The target is a Fic family protein from Gammaproteobacteria.

Target sequence: VLDGKRVLGLPREIQEVRNAFSAYEVMPEWQPSLRDDLLAAHALLMHGLIDDAGSYRRGGVGIYRGERLLHMAPPANRVPQLMDDLLAWLSRCELHPLIASCVFHFEFEFIHPFAGGNRRMGRLWQTLI

Starting binder: DEIRVVEVDDNDEESEEEFKRFAKIHLEKLIKLVIKLFKQFGGGEDLKPVLEIFKIRMSVITQ

Everything said here about structures and binding comes from computational prediction, not measurement.

The first variant is p.Glu18Gln + p.Pro49Asp. The binder's helical Glu18 rests on target Met72, while Pro49 touches Leu95 and makes a backbone hydrogen bond to Trp89. The variant is predicted to bind about as strongly as the parent sequence, which stays. Gln18 adds target Leu69, and Asp49 reaches Cys93 and hydrogen-bonds to the backbone of Glu94 and Leu95. Losing the packing between binder Arg4 and target Tyr64 may offset these gains.

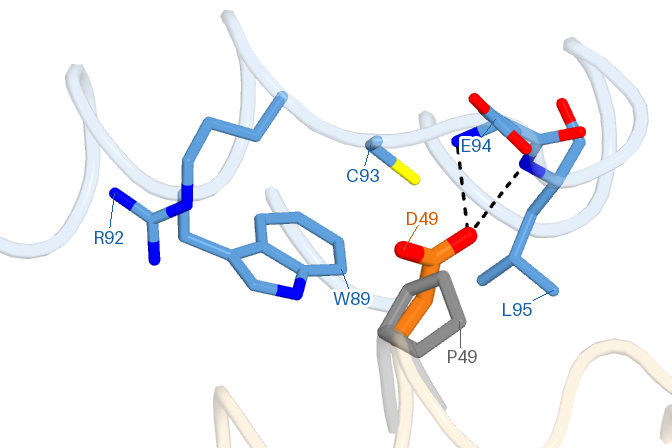
The p.Pro49Asp mutation near target Trp89, Glu94 and Leu95, with the old side chain gray, the new one orange and target residues blue. Each close-up shows one of several predicted models, with close polar atoms joined by dashes; the text follows the consensus of the predictions, so the two can differ.

In p.Arg4Ile + p.Val5Pro + p.Ile56Leu, strand residue Arg4 starts out paired with and lying against target Tyr64, and hydrogen-bonded to Gly66. Val5 only grazes the target, and Ile56 meets its Asp85. In our computational screen, these mutations strengthen binding, and the variant becomes the parent sequence. Ile4 keeps only the backbone pairing, Pro5 and Leu56 behave like their predecessors, and binder Glu2 loses its bond to Gly66. The contacts do not explain the gain.

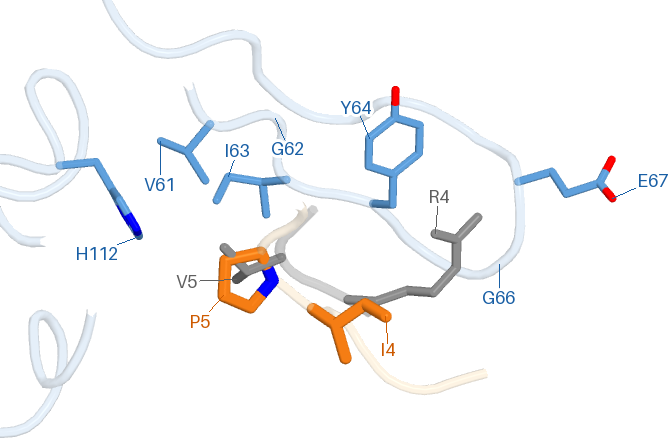
The p.Arg4Ile + p.Val5Pro mutations beside target Gly62, Ile63 and Tyr64.

Next is p.Glu2Gln + p.Glu16Gln + p.Leu30Ile. Glu2 now hardly reaches the target, Glu16 forms a salt bridge with its Arg78, and Leu30 leans on its Phe106. According to the prediction, the variant binds worse than the parent sequence. No reliable complex emerges, but neutralizing the salt bridge or putting a β-branched residue in the helix could be responsible.

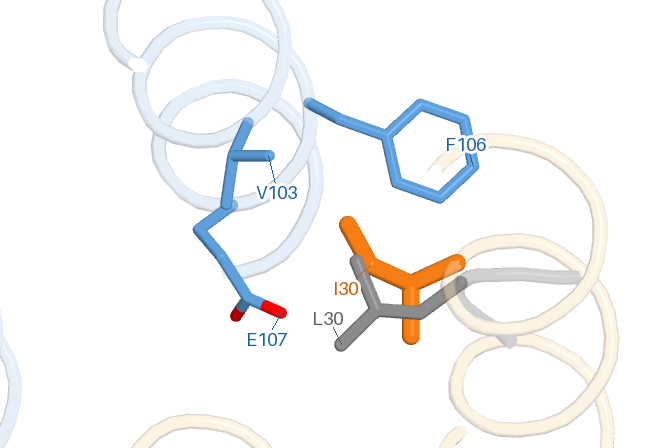
The p.Leu30Ile mutation near target Val103, Phe106 and Glu107.

The pair p.Val8Ala + p.Asp10Ser alters the end of the binder's strand. Val8 pairs with target Gly60 and touches Val61 and Met72, while Asp10 hydrogen-bonds to the backbone of Gly60 and Ala76. It would seem that the mutations leave predicted affinity lower. Ala8 has no stable contact, Ser10 just brushes Asn77, and the strand slips, so that binder Ile4 pairs with target Gly62 instead of Tyr64. The original side chains probably help hold it in register.

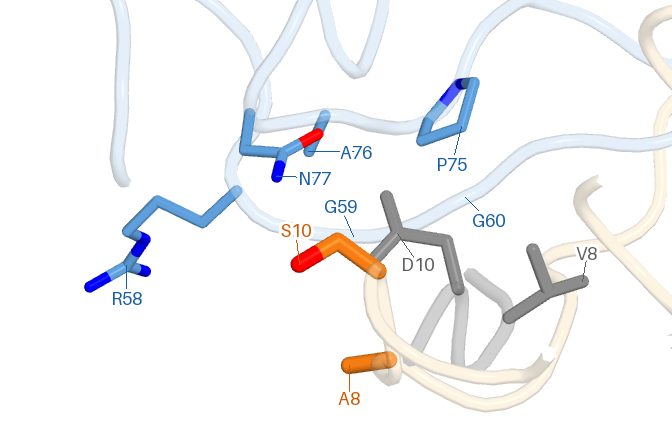
The p.Asp10Ser + p.Val8Ala mutations near target Gly60, Pro75 and Asn77, with the old binder laid onto the new pose.

With p.Ile3Gly + p.Phe41Tyr, the residues replaced are loop residue Ile3, against target Arg65 and Leu70, and helical Phe41, against Leu98 and Ile99. This sequence binds with roughly unchanged tightness in the model, so the parent sequence stays. Tyr41 keeps the same neighbors while Gly3 largely lets go, suggesting that the side chain at position 3 is dispensable.

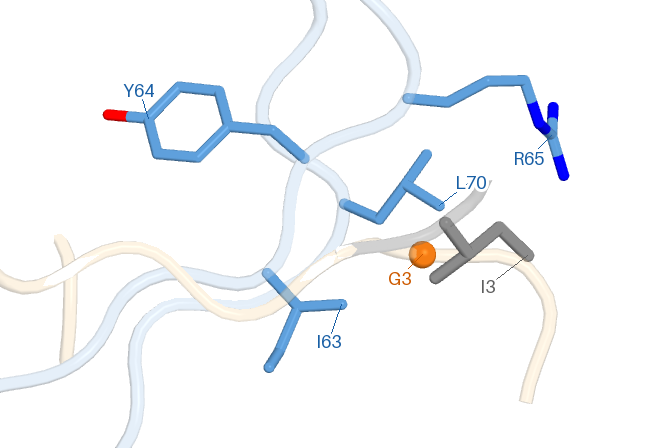
The p.Ile3Gly mutation near target Arg65 and Leu70.

The variant p.Glu18Gln + p.Leu37Arg + p.Phe41Met changes Glu18, on target Met72, along with Leu37 and Phe41, which cover the target's Ile99, Cys102 and Leu98. The model expects binding to fall, and cannot place the binder with confidence. Gln18 appeared earlier without evident harm, so the likelier causes are a charged arginine on this hydrophobic patch or the loss of the ring at 41.

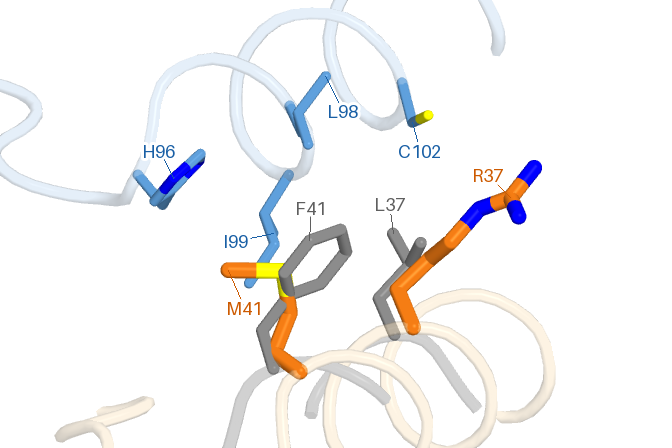
The p.Phe41Met + p.Leu37Arg mutations near target Leu98, Ile99 and Cys102.

In p.Glu2Tyr + p.Phe19Asp + p.His26Tyr, peripheral Glu2 changes along with two helix residues. Phe19 lies on target Ala73, Pro74, Pro75 and Phe110, and His26 sits against Phe106 and Phe110 while hydrogen-bonding to Glu107. Predicted binding is far weaker than for the parent sequence, and the pose is uncertain. Aspartate is a poor match for a nonpolar surface, and tyrosine may be too long for histidine's place.

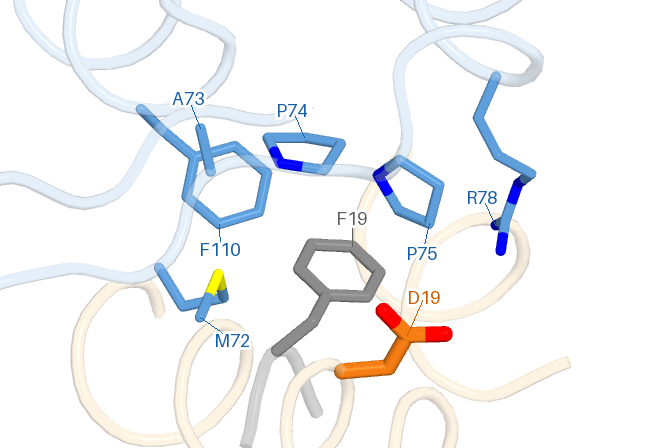
The p.Phe19Asp mutation near target Pro74, Pro75 and Phe110, with the variant laid onto the earlier design's pose.

Then comes p.Asp10His + p.Ala23Val. Asp10 bonds to the target backbone at Gly60 and Ala76, and little Ala23 faces target Phe110. Our screen predicts that the pair weakens binding. With no dependable pose, we can only infer that histidine fails to replace the carboxylate's hydrogen bonds, or that valine crowds Phe110.

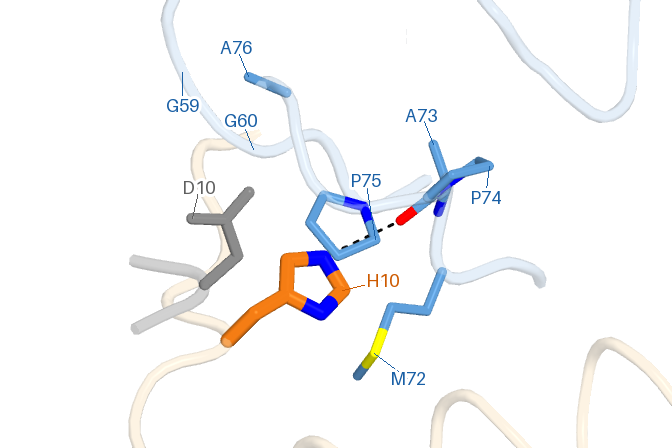
The p.Asp10His mutation near target Gly60, Pro75 and Ala76.

The mutations p.Val8Arg + p.Phe41Ile replace the strand valine beside target Val61 and Met72, and the ring over Leu98 and Ile99. The prediction has this variant binding worse than the parent sequence, with no settled position on the target. A long, charged arginine may not fit valine's niche, and isoleucine may cover less of the hydrophobic patch.

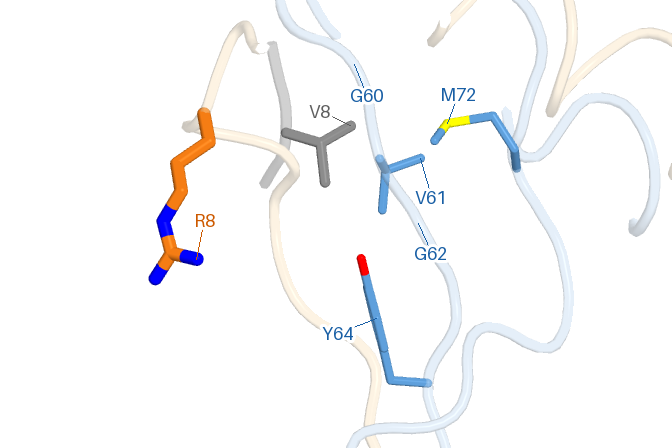
The p.Val8Arg mutation near target Val61 and Met72, with the variant laid onto the earlier design's pose.

In p.Phe22Val + p.Pro49Ile + p.Leu56Tyr, helical Phe22 originally spans the target strand from Leu69 to Met72, Pro49 sits by Trp89 and Leu95, and Leu56 by Asp85. Modelled affinity appears to end up lower, and the complex is poorly defined. Valine probably cannot cover that strand as a ring does, though the other mutations may contribute.

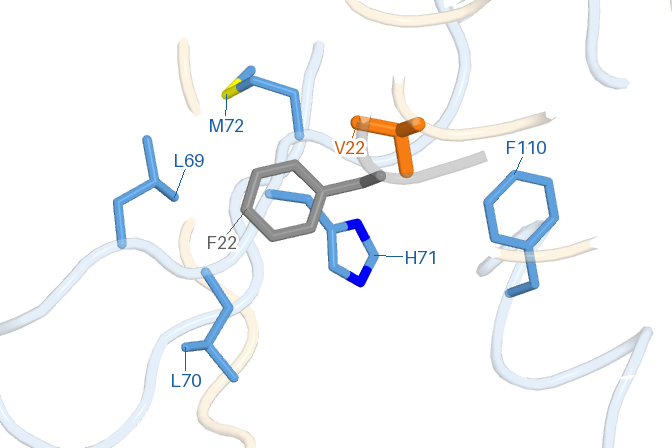
The p.Phe22Val mutation near target Leu69, Leu70, His71 and Met72.

The variant p.Ile3Met + p.Phe22Ile + p.His26Tyr revisits Ile3, on target Arg65 and Leu70, Phe22, on Leu69 through Met72, and His26, the partner of Glu107. This sequence is predicted to bind much more loosely, without a trustworthy pose. Since position 3 seemed to tolerate even glycine, suspicion falls on the neighboring helix positions 22 and 26.

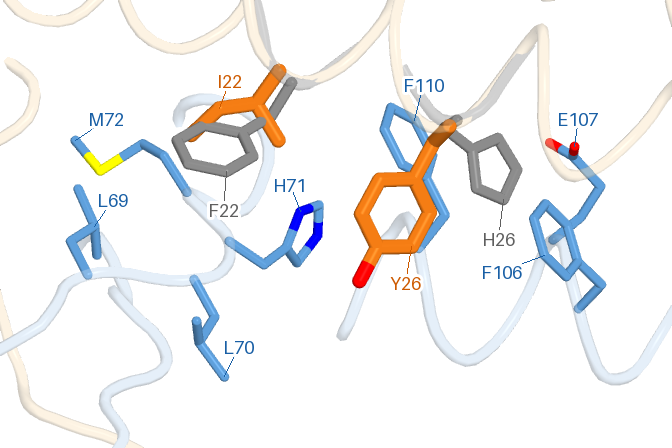
The p.Phe22Ile + p.His26Tyr mutations near target His71, Phe106, Glu107 and Phe110.

With p.Phe19Glu + p.Phe22Val + p.Pro49Met, the binder gives up the rings covering target Leu69 through Pro75, plus the proline by Trp89. The model expects binding to fall steeply and finds no convincing arrangement. The drop exceeds that of the earlier Val22 variant, which fits an added penalty for placing an acid against the target's prolines.

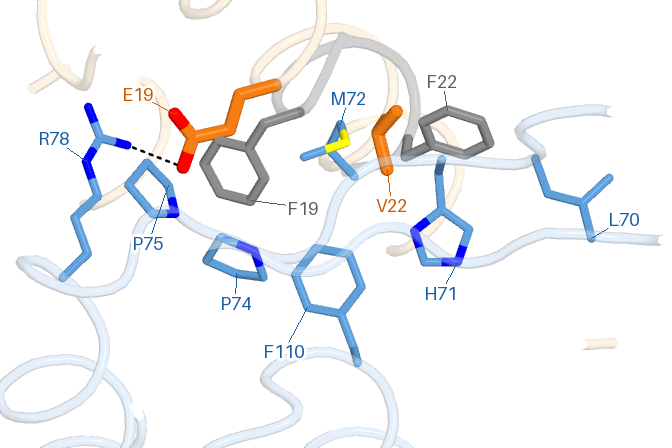
The p.Phe19Glu + p.Phe22Val mutations near target Met72, Pro74, Pro75 and Phe110.

Next, p.Asp1Glu + p.Ile4Leu changes Asp1, which touches target Arg65, and Ile4, which pairs with Tyr64. Binding is computed to be about as strong as that of the parent sequence, which is kept. Both contacts survive, and binder Glu52 picks up target Trp89. Position 4 pairs through its backbone, so a similar side chain plausibly makes little difference.

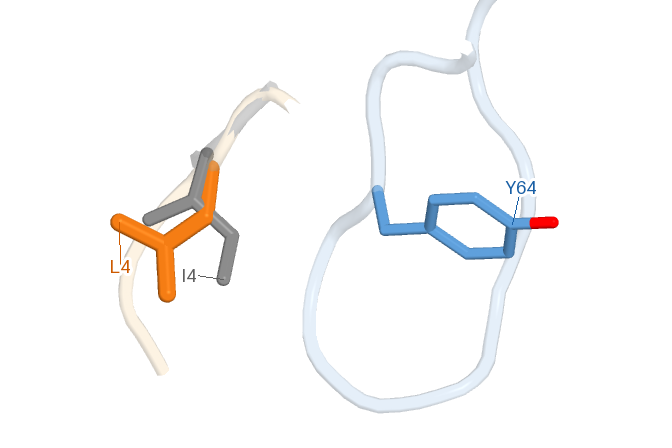
The p.Ile4Leu mutation beside target Tyr64.

The pair p.Asp1Tyr + p.Glu2Gly also alters the N-terminus, where Asp1 meets target Arg65 and Glu2 skims Tyr64 through Gly66. In the screen, these mutations are predicted to weaken binding, and the binder's placement becomes doubtful. Removing both acids near an arginine may cost electrostatic attraction, though such light contacts explain little.

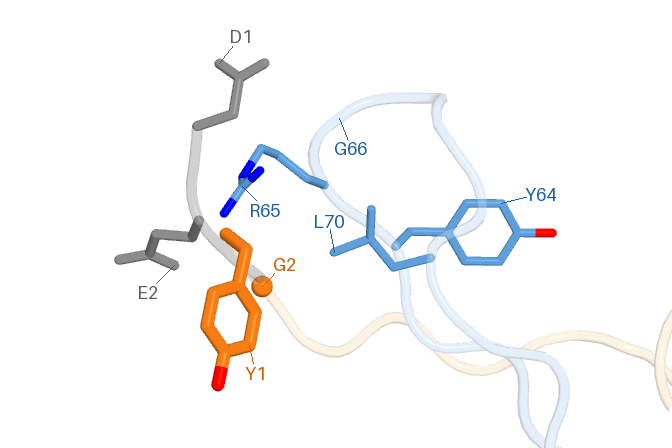
The p.Asp1Tyr + p.Glu2Gly mutations near target Arg65 and Gly66, with the variant laid onto the earlier design's pose.

In p.Phe38Trp + p.Glu45Asp, helical Phe38 starts against target Leu95 and Ile99, and loop residue Glu45 against Ile99. According to the prediction, the variant binds less well than the parent sequence. Trp38 retains only Leu95 and the shorter Asp45 loses steady contact, although binder Val60 gains a backbone hydrogen bond to target Arg78. Uncovering Ile99 is the likely cost.

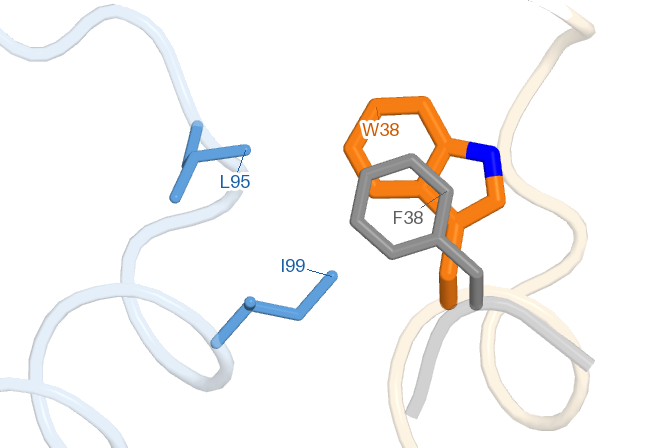
The p.Phe38Trp mutation near target Leu95 and Ile99.

The variant p.Glu18Lys + p.Phe22Gln + p.Lys29Arg changes residues that contact target Met72, the Leu69 to Met72 strand, and Phe106, respectively. It seems to leave computed affinity lower. Lys18 and Arg29 keep their partners, but Gln22 touches only His71, and binder Phe19, Ala23 and Phe38 each shed contact. As with valine and isoleucine, losing the broad ring at 22 is a plausible cause.

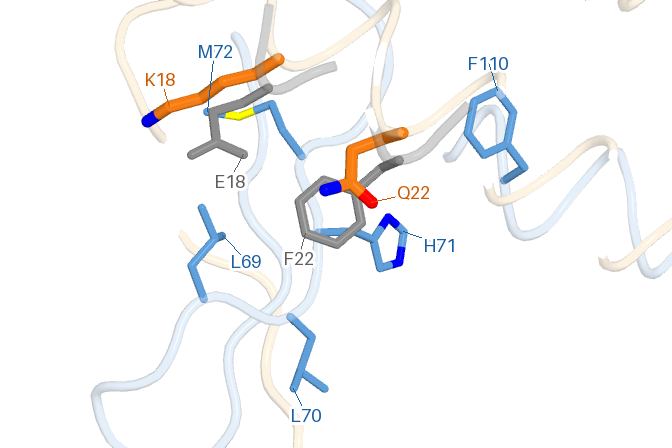
The p.Phe22Gln + p.Glu18Lys mutations near target Leu69 through Met72.

In p.Ile3Val + p.His26Tyr + p.Val60Trp, Ile3 begins on target Arg65 and Leu70, His26 bonded to Glu107, and Val60 at the fringe of Arg78, Leu82 and Phe110. The sequence binds far more loosely in the model, with no credible pose. Tyr26 has now accompanied three large predicted losses, making it a strong suspect, although it is never tested alone.

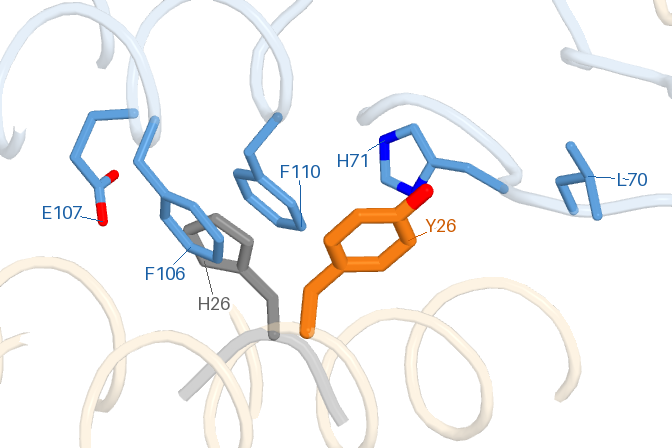
The p.His26Tyr mutation near target Phe106, Glu107 and Phe110.

The pair p.Ser15Val + p.Arg57Asn touches both helices. Ser15 scarcely reaches target Met72, while Arg57 lies on Phe110 and forms a salt bridge with Glu107. The model expects binding to rise sharply, and this becomes the parent sequence. Val15 now nestles against Met72, and Asn57 hydrogen-bonds to Glu107. Binder His26 also settles against Glu107, while Glu16 loses its salt bridge and Phe19 leaves Phe110. Added hydrophobic contact and less crowding around Glu107 could both help, but their shares cannot be separated.

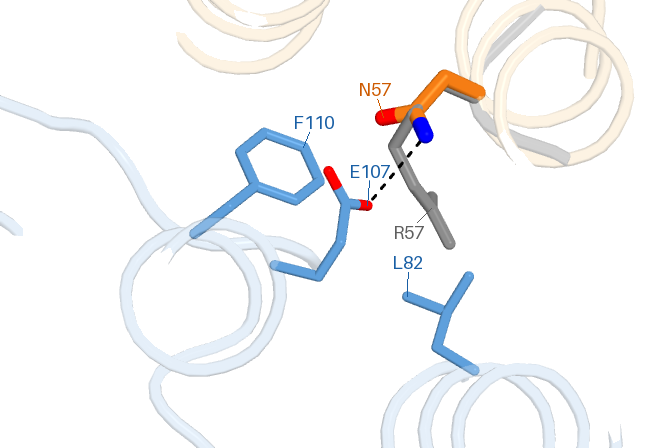
The p.Arg57Asn mutation near target Leu82, Glu107 and Phe110.

With p.His26Asn + p.Glu52Arg, the binder replaces the histidine that lies against target Phe106 and Phe110 and bonds to Glu107, and a glutamate salt-bridged to Arg92. The variant is predicted to bind far less strongly than the parent sequence. Asn26 keeps the aromatic neighbors but loses Glu107. Arg52 bonds to the backbone of Arg92, yet brings like charges together. Either the missing hydrogen bond or the repulsion could account for the drop.

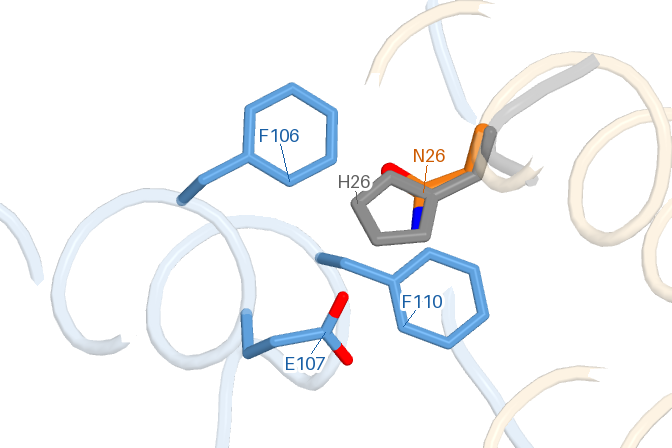
The p.His26Asn mutation near target Phe106, Glu107 and Phe110.

The best design overall carries p.Arg4Ile + p.Val5Pro + p.Ser15Val + p.Ile56Leu + p.Arg57Asn. It is predicted to bind far better than the starting binder, with a confidently modelled interface.

Final binder: DEIIPVEVDDNDEEVEEEFKRFAKIHLEKLIKLVIKLFKQFGGGEDLKPVLEIFKLNMSVITQ

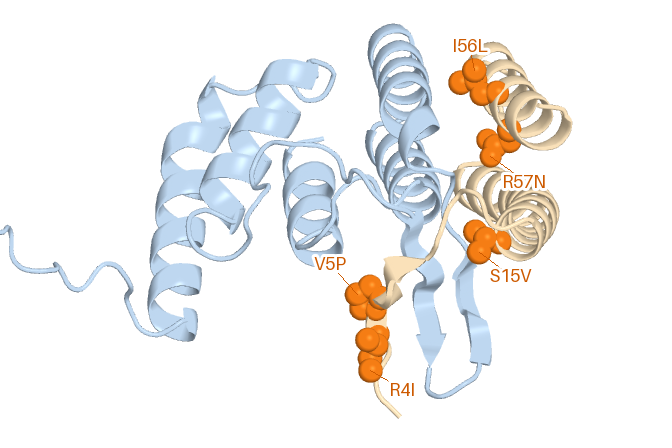
The final complex, with the target pale blue, the binder pale orange and side chains that differ from the start as orange spheres.

Because mutations always came in groups, the preferences of individual positions are inferences. The predictions favor a binder strand whose positions 4, 6 and 8 pair with target Tyr64, Gly62 and Gly60, anchored by a compact hydrophobic Val8 and the carboxylate of Asp10. Along the first helix, they favor phenylalanines at 19 and 22 over target Leu69 through Pro75, a small residue at 23, and histidine at 26 to reach Glu107. Hydrophobic Leu37, Phe38 and Phe41 cover the region around target Ile99, with tyrosine apparently acceptable at 41. The largest predicted gain combines a nonpolar Val15 against target Met72 with a short, polar Asn57 beside Glu107.

The predictions argue against charges at binder positions 8, 19 and 37, smaller side chains at 22, tyrosine or asparagine at 26, and a positive residue at 52 facing target Arg92. Positions 3 and 4 look more forgiving, provided the strand stays in register.